Designing an antibody Fv against a Rotaria ubiquitin-like domain

The target is a ubiquitin-like domain-containing protein from Rotaria.

Target sequence: MVIVNELIQLIIRTTNNKYADFSIEISASLTVYDLKQKITLNHPNKPNPQNQHLIYLGKLLIDKNILNEIFNKVK

Starting VH and VL, each numbered sequentially: VH: EVKLEESGGGLVQPGGSMKLSCVASGITISNLIMSWVRQSPEKGLEWVAEIMLKAQNYATHYAASVKGRFTISRDDSKSSVYLQMNNLRPEDTGIYYCTTEDTKINAMDYWGQGTSLTVSS VL: DIVLTQSPASLAVSLGQRATISCRASESLSYDSYGYLNWFQQRPGQPPKLLIYATSNLASGVPARFSGSGSGTDFSLNIHPMEEDDTAMYFCQQAVRYPDTFGGGTKLEIK

Backbone model:
């Protein structure tokens, strides 16, 4: 698996449905904090990373977590 | 046995500079987040800086109080982490700990014994 | 920044009894049932030592008389039964969002 060069596509969805889903492409070797920064750039409201609470599979994502370890896990 | 050993602390005047070193043994640090945490009677425990792994291009993060003055670095081939501290202030006085963090548990699981820094005229 | 407020600042507990230390976060550290708060012990003259990670998981080598619980903004560390070696400072810590922050500490001693 070539993780360093792998890009992943993520669908970003708000829980209250006020905003349309949008897609982000990001390197799987980056962190949740990096993802939050990219969300800031692409979201109409430009939310600061410290105000973003990302949920995946019922778990709160932690700024330091590596995206590969979150999204490439089996189960 | 895992051991983190800090060195380089001492007495320095305000505006001065100091470089701290941390050498790890009994553990491979190349897969770990490395951090500096300081402790003082006035402020308690305070996270100072961290440096990510090679795969994250050694990305760094700093506490607001030290950003622009402190630089964290690592040399995985020497099992070492460093903290360059410039333009030191009395508020930087404290014991500086080197710590490890496994990205899977999100907690600082190994700590060194600490090295003391005093910034005083 | 996430502020962690510990209470009490100091606590004296008789041998064999239960010690409970609280930590309140200025914003939620959990979603649903998954909380992300760590606890550290610091004996006099020693560095902090990890006791509990992710609210309730014991770190390697930590005795079962230590336990953690909580969710949202309210978390607790329990020690039962209290032993002499447990005299120390105890700190909560979060690393969910930058910057990492610590509680102010609770001094625990034998009554």

All structures and binding outcomes here are computed predictions, not measurements.

Step 1. The starting design is the current lead. Its VL Tyr31 lies against target Ile55, Gly58 and Leu60, while VL Tyr98 contacts target Tyr33, Asp63 and Lys64. What is the predicted verdict on VL Y31L/Y98A?

Result: Strongly detrimental. The variant cannot be placed reliably on the target. Losing both aromatic rings probably removes much of the contact surface.

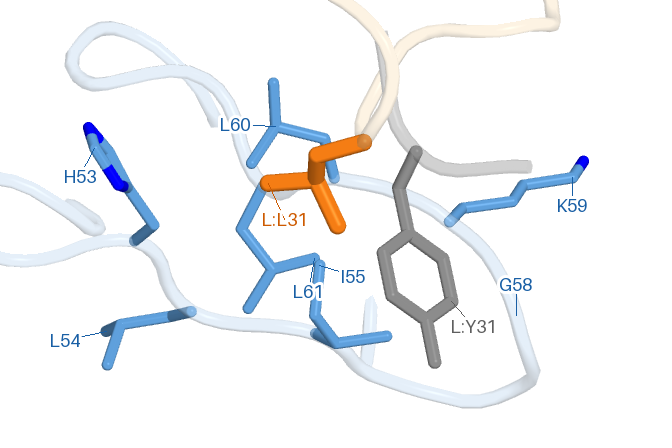
VL Y31L, overlaid on the earlier pose near target Ile55, Gly58 and Leu60, with the old side chain gray, the new one orange and target residues blue. In every panel, a dashed line is a polar contact in that particular model; the text goes by what most predictions agree on, which may be fewer bonds.

Step 2. VL Leu29 and Ser30 only graze target Leu60. Would VL L29P/S30L be a step backward?

Result: Yes, predicted binding worsens. Neither new residue keeps a contact. VL Arg97 gains a hydrogen bond to target His53, but VL Tyr31 leaves target Leu60 and VH Thr103 loses its bond to target Glu69. Proline may distort the loop.

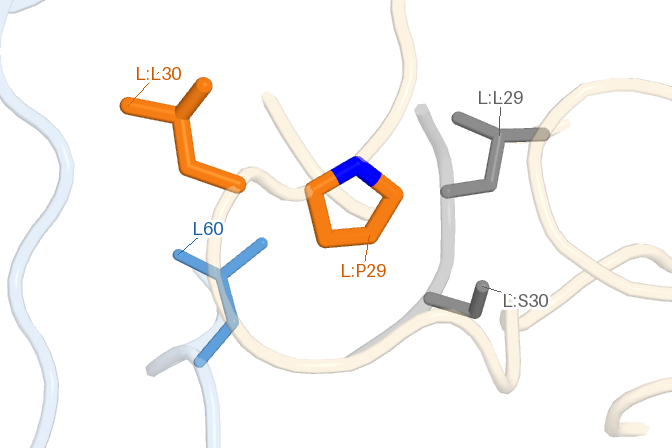
VL L29P/S30L near target Leu60, with the old binder overlaid on the new pose.

Step 3. VH Ile33 rests on target Lys64, and VL Tyr34 on target Lys59. VH Gln56 touches target Ile66 and hydrogen-bonds to the backbone of target Ser29. Does VH I33T/Q56D with VL Y34E make a better or a worse binder?

Result: A worse one, by prediction, with no dependable pose. Smaller, more polar side chains may cover these target residues less well.

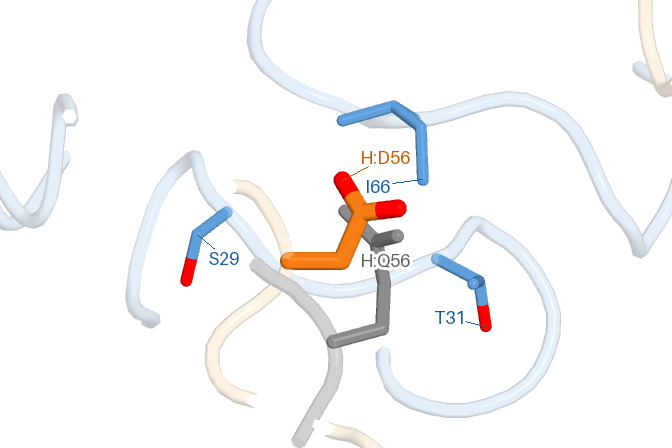
VH Q56D with target Ser29, Thr31 and Ile66.

Step 4. VH Ala55 brushes target Ser29, and VH Ile33 contacts target Lys64. Does VH I33T/A55S push affinity up or down?

Result: Down, in the model, and the pose is again uncertain. I33T is shared with step 3, suggesting that isoleucine suits the hydrocarbon stem of target Lys64, though it never changes alone.

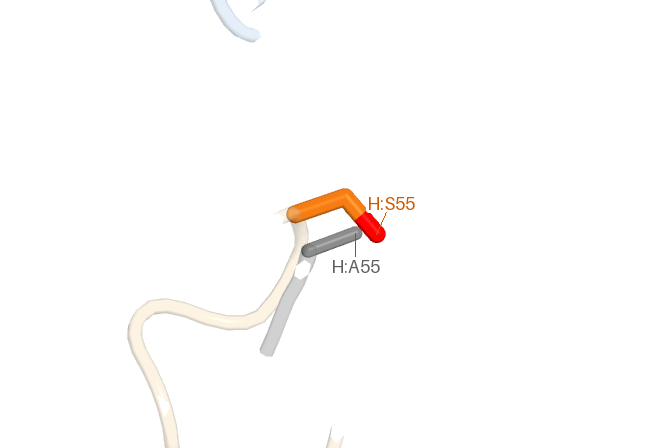
VH A55S, with no target residue close enough to draw.

Step 5. VH Glu101 forms a salt bridge with target Lys64, and VL Arg97 leans on target His53 and Asp63. Is VH E101T with VL R97K favourable for binding?

Result: Yes, it is predicted to be favourable, and the variant becomes the current lead. VL Lys97 hydrogen-bonds to target His53 and the backbone of target Gln50, and the VH Ala55 backbone bonds to target Ser29. VH Thr101 makes no lasting contact. The new bonds may outweigh the lost salt bridge.

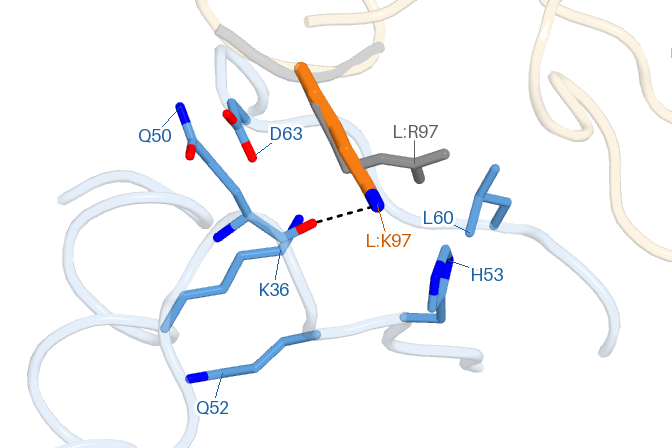
VL R97K with target Gln50, Gln52, His53 and Asp63.

Step 6. VL Val96 touches target Ile62 and pairs backbones with target Asp63. VL Tyr98 covers target Tyr33, Asp63 and Lys64, and VL Pro99 skims target Gln50. Would VL V96I/Y98S/P99L hurt the binder's grip?

Result: Yes, predicted binding weakens greatly, and no convincing pose emerges. Losing the ring and the proline could unsettle a loop whose backbone bonds directly to the target.

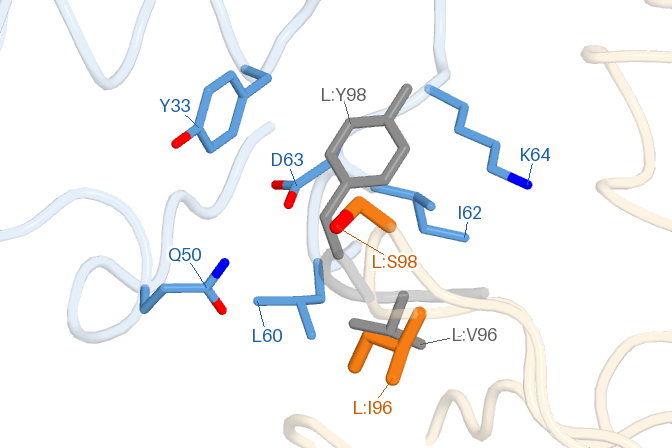
VL V96I/Y98S with target Tyr33, Ile62, Asp63 and Lys64.

Step 7. VH Gln56 meets target Ser29 and Ile66, VL Tyr31 covers the patch around target Ile55, and VL Asp100 forms a salt bridge with target Lys64. What is the verdict on VH Q56R with VL Y31L/D100P?

Result: Highly detrimental in the prediction, with the pose unresolved. Proline cannot make the salt bridge, a plausible cost, but the substitutions cannot be judged separately.

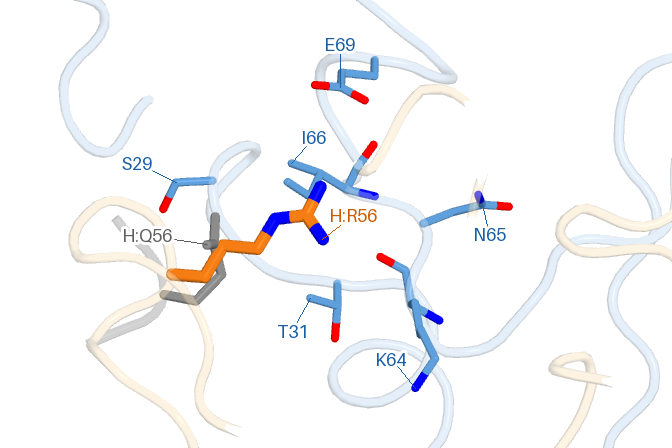
VH Q56R, overlaid on the earlier pose near target Ser29, Thr31 and Ile66.

Step 8. VL Ser30 and Asp32 lightly touch target Leu60 and Gly58 respectively, while VL Tyr98 spans target Tyr33, Asp63 and Lys64. Would VL S30A/D32I/Y98G set the binder back?

Result: Yes, predicted binding is far worse, and the model finds no trustworthy placement. Alanine, serine and glycine at VL 98 all accompany large losses, pointing to a need for the ring.

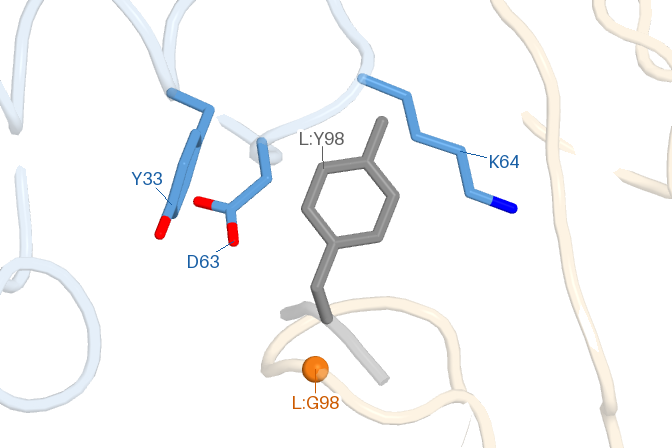
VL Y98G with target Tyr33, Asp63 and Lys64.

Step 9. VL Tyr36 sits against target Leu60 and Ile62 and hydrogen-bonds to the Leu60 backbone. VL Asp100 pairs with target Lys64. Is the binder better or worse with VL Y36R/D100S?

Result: Much worse, as modelled. VL Arg36 keeps the backbone bond and the Ile62 contact but no longer packs against Leu60, and VL Ser100 makes no stable contact. Lost hydrophobic packing and the lost salt bridge may both matter.

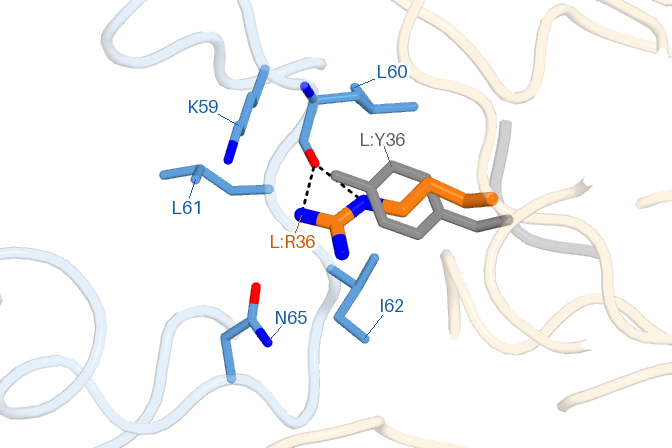
VL Y36R with target Lys59, Leu60 and Ile62.

Step 10. VL Glu27 just reaches target His53, and VL Pro99 just reaches target Gln50. Which way does VL E27L/P99R move affinity?

Result: Down, according to the prediction. Neither replacement engages the target. VL Lys97 gains contact with target Asp63, while VH Thr103 slips off target Ile66. These small shifts explain little, though the proline may help shape its loop.

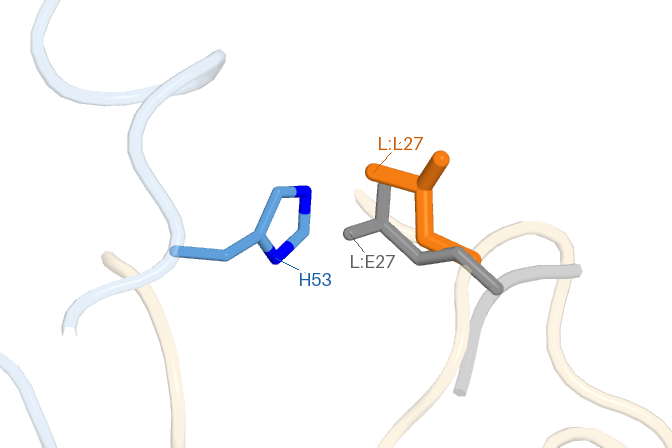
VL E27L with target His53.

Step 11. VL Tyr36 contacts target Leu60 and Ile62, and VL Ala95 sits against target Lys64. Is VL Y36T/A95K a favourable change?

Result: No, it is predicted to be very unfavourable, with no reliable pose. Threonine is probably too short to stand in for tyrosine, and the added lysine may crowd or repel target Lys64.

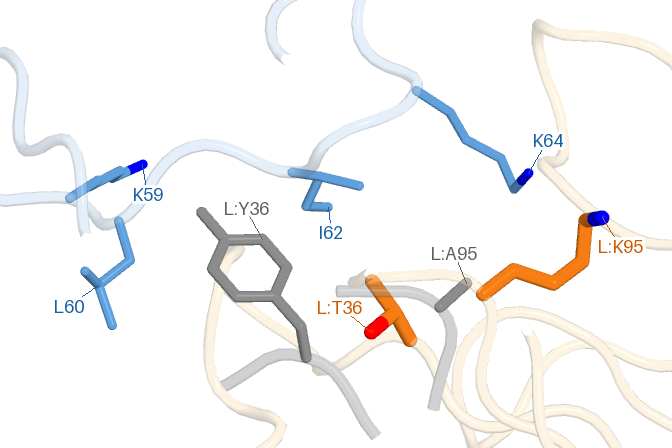
VL Y36T/A95K with target Leu60, Ile62 and Lys64.

Step 12. VL Leu29 grazes target Leu60, and VL Tyr31 lies over target Ile55, Gly58 and Leu60. Would VL L29M/Y31T loosen the binder's hold?

Result: No, predicted binding holds steady, and the current lead stays. VL Met29 still grazes Leu60. VL Thr31 touches target Gly58 and Lys59 and hydrogen-bonds to the Gly58 backbone, which may offset the lost ring.

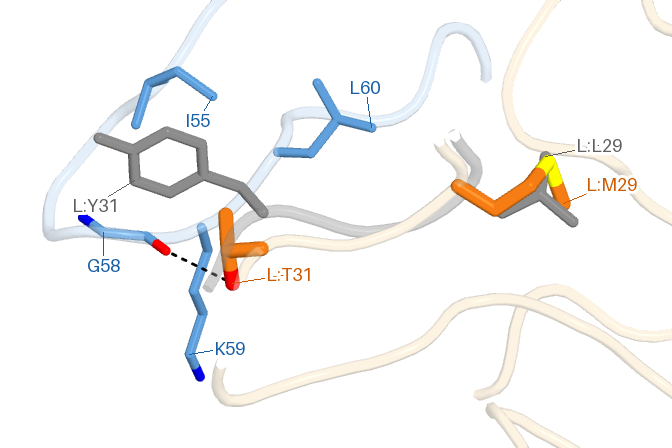
VL L29M/Y31T with target Ile55, Gly58, Lys59 and Leu60.

Step 13. VH Thr103 touches target Ile66 and hydrogen-bonds to target Glu69, while VL Ala95 contacts target Lys64. What is the verdict on VH T103L with VL A95P?

Result: Beneficial, by prediction, and this becomes the current lead. VH Leu103 gives up the hydrogen bond but nestles against both Lys64 and Ile66. VL Pro95 only brushes target Ile62 and Lys64, while VL Val96 gains target Leu60. Broader hydrophobic contact and a stiffer loop could each contribute.

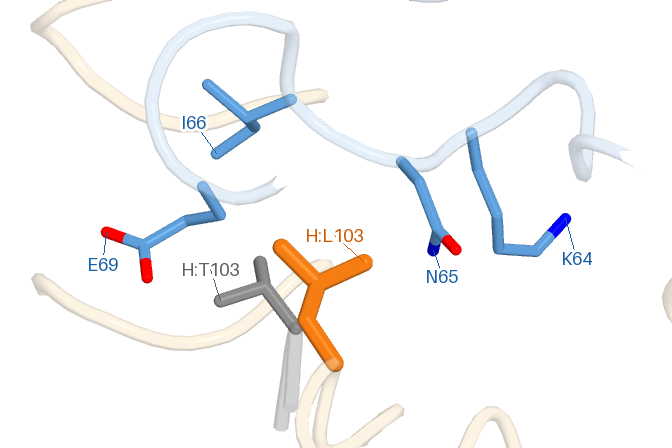
VH T103L with target Lys64, Ile66 and Glu69.

Step 14. Neither VH Lys104 nor VL Ser33 has a consistent target contact. Would VH K104D with VL S33D be a step backward?

Result: No, the prediction is more like standing still, and the current lead is kept. Neither aspartate engages the target, probably explaining why even a charge reversal matters little.

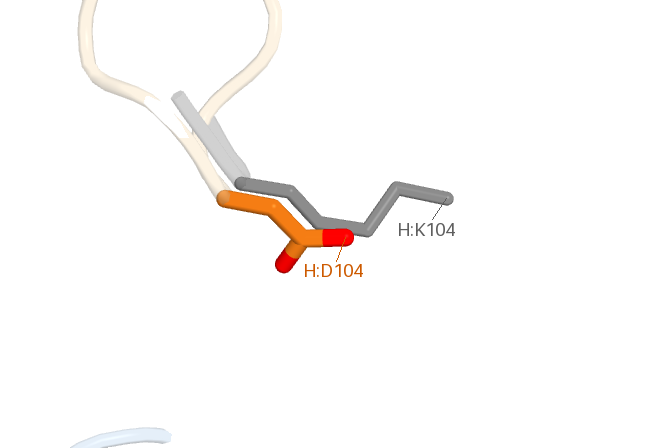
VH K104D, with no target residue near enough to draw.

Step 15. VL Asp32 skims target Gly58, and VL Ser33 makes no regular contact. Does VL D32E/S33D give a better or a worse binder?

Result: Neither; predicted binding stays comparable, and the current lead remains. Neither new residue holds a contact, so little seems gained or lost.

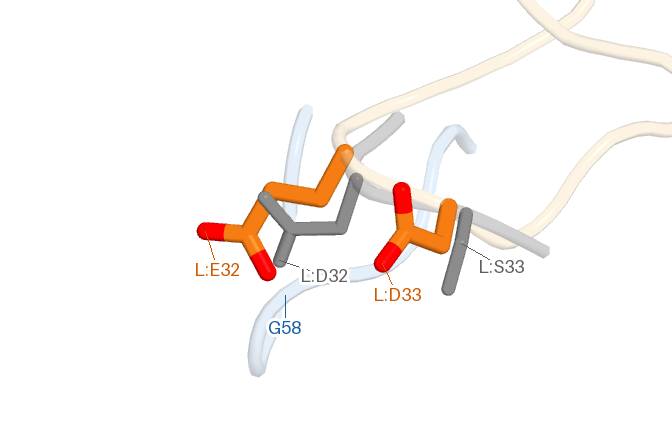
VL D32E/S33D near target Gly58.

Step 16. In the current lead, VH Asn31, VL Ser33 and VL Tyr34 all lack persistent target contacts. Does VH N31S with VL S33D/Y34D push affinity up or down?

Result: Up, in the model, making this the current lead. Of the new residues, only VL Asp33 reaches the target, brushing Lys59. VL Asp32 gains a backbone hydrogen bond with target Gly58, and VL Tyr31 leaves target Leu60. Negative charge near Lys59 may help, but S33D brings no gain in steps 14 and 15, so it cannot take the credit alone.

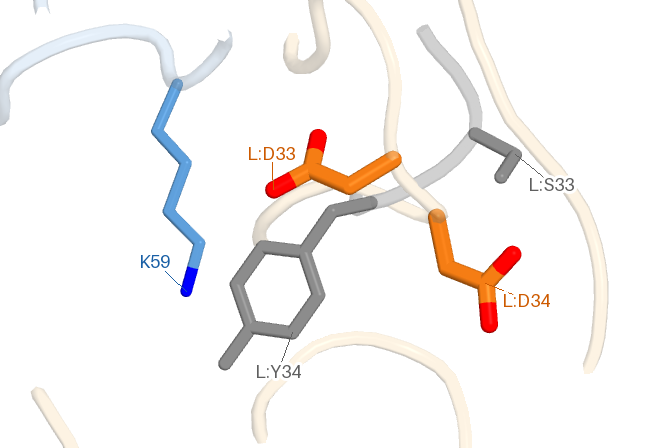
VL S33D/Y34D near target Lys59.

Step 17. VL Tyr31 contacts target Ile55 and Gly58. VL Lys97 touches target Asp63 and hydrogen-bonds to target His53 and the backbones of target Gln50 and Gln52. Is VL Y31L/K97R favourable?

Result: No, it is predicted to be unfavourable. VL Leu31 keeps the tyrosine's contacts, but VL Arg97 rests on His53 and Asp63 without the hydrogen bonds. VL Asp1 loses its bond to Gln50, and VL Tyr36 and Val96 lose their packing against target Leu60. Lysine's compact tip may fit this site better.

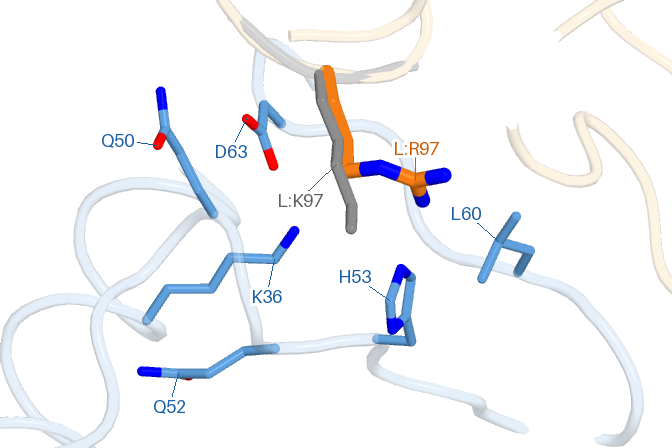
VL K97R with target Gln50, Gln52, His53 and Asp63.

Step 18. VL Tyr31 again meets target Ile55 and Gly58, and VL Lys97 bonds to target Gln50, Gln52 and His53. Would VL Y31L/K97E hurt the grip?

Result: Yes, it is expected to weaken binding. VL Leu31 preserves its contacts, but VL Glu97 hardly reaches the target. VL Glu27 loses its bond to His53, and VL Tyr36 its packing against target Leu60. Glutamate cannot donate lysine's hydrogen bonds and may repel target Asp63, though Y31L could share the cost.

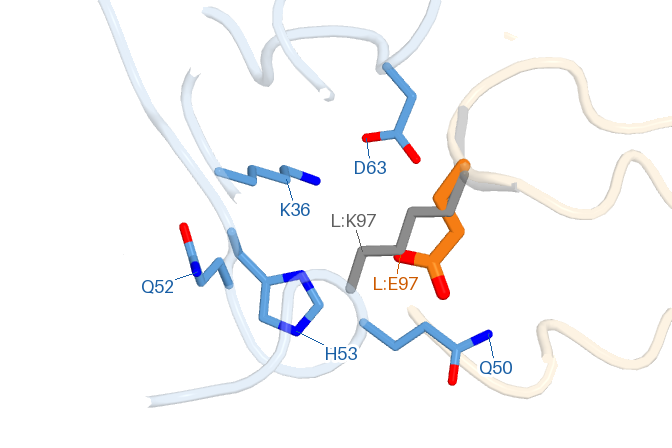
VL K97E with target Gln50, Gln52, His53 and Asp63.

The best design comes from step 16 and carries VH N31S/E101T/T103L and VL S33D/Y34D/A95P/R97K. It is predicted to bind far better than the starting design, with moderate confidence in its interface.

Final sequences: VH: EVKLEESGGGLVQPGGSMKLSCVASGITISSLIMSWVRQSPEKGLEWVAEIMLKAQNYATHYAASVKGRFTISRDDSKSSVYLQMNNLRPEDTGIYYCTTTDLKINAMDYWGQGTSLTVSS VL: DIVLTQSPASLAVSLGQRATISCRASESLSYDDDGYLNWFQQRPGQPPKLLIYATSNLASGVPARFSGSGSGTDFSLNIHPMEEDDTAMYFCQQPVKYPDTFGGGTKLEIK

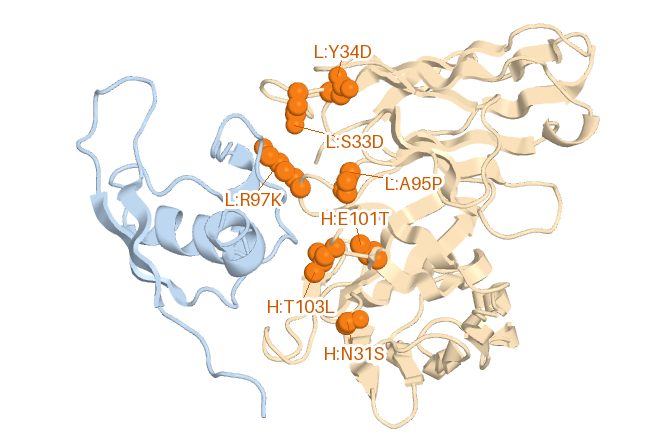
The final complex, with the target pale blue, the binder pale orange and the changed side chains as orange spheres.

Because substitutions always come in groups, preferences at single positions are inferences. The predictions favor a binder centred on the target's Leu60 to Ile66 stretch, with tyrosine at VL 36 against Leu60 and Ile62, and at VL 98 against Tyr33, Asp63 and Lys64. Around target Lys64, they favor hydrophobic side chains at VH 33 and VH 103 and acidic partners at VL 100 and VH 50, although the last is never varied. The salt bridge from VH 101 appears dispensable.

Toward the edges, the predictions favor lysine at VL 97 for target Gln50, Gln52 and His53, glutamine at VH 56 for target Ser29 and Ile66, and possibly acidic residues near target Lys59. VL 31 can accept threonine. They disfavor shrinking VL Tyr98, replacing VL Tyr36, Pro99 or Asp100, and introducing threonine at VH 33, proline at VL 29, lysine at VL 95, or arginine or glutamate at VL 97.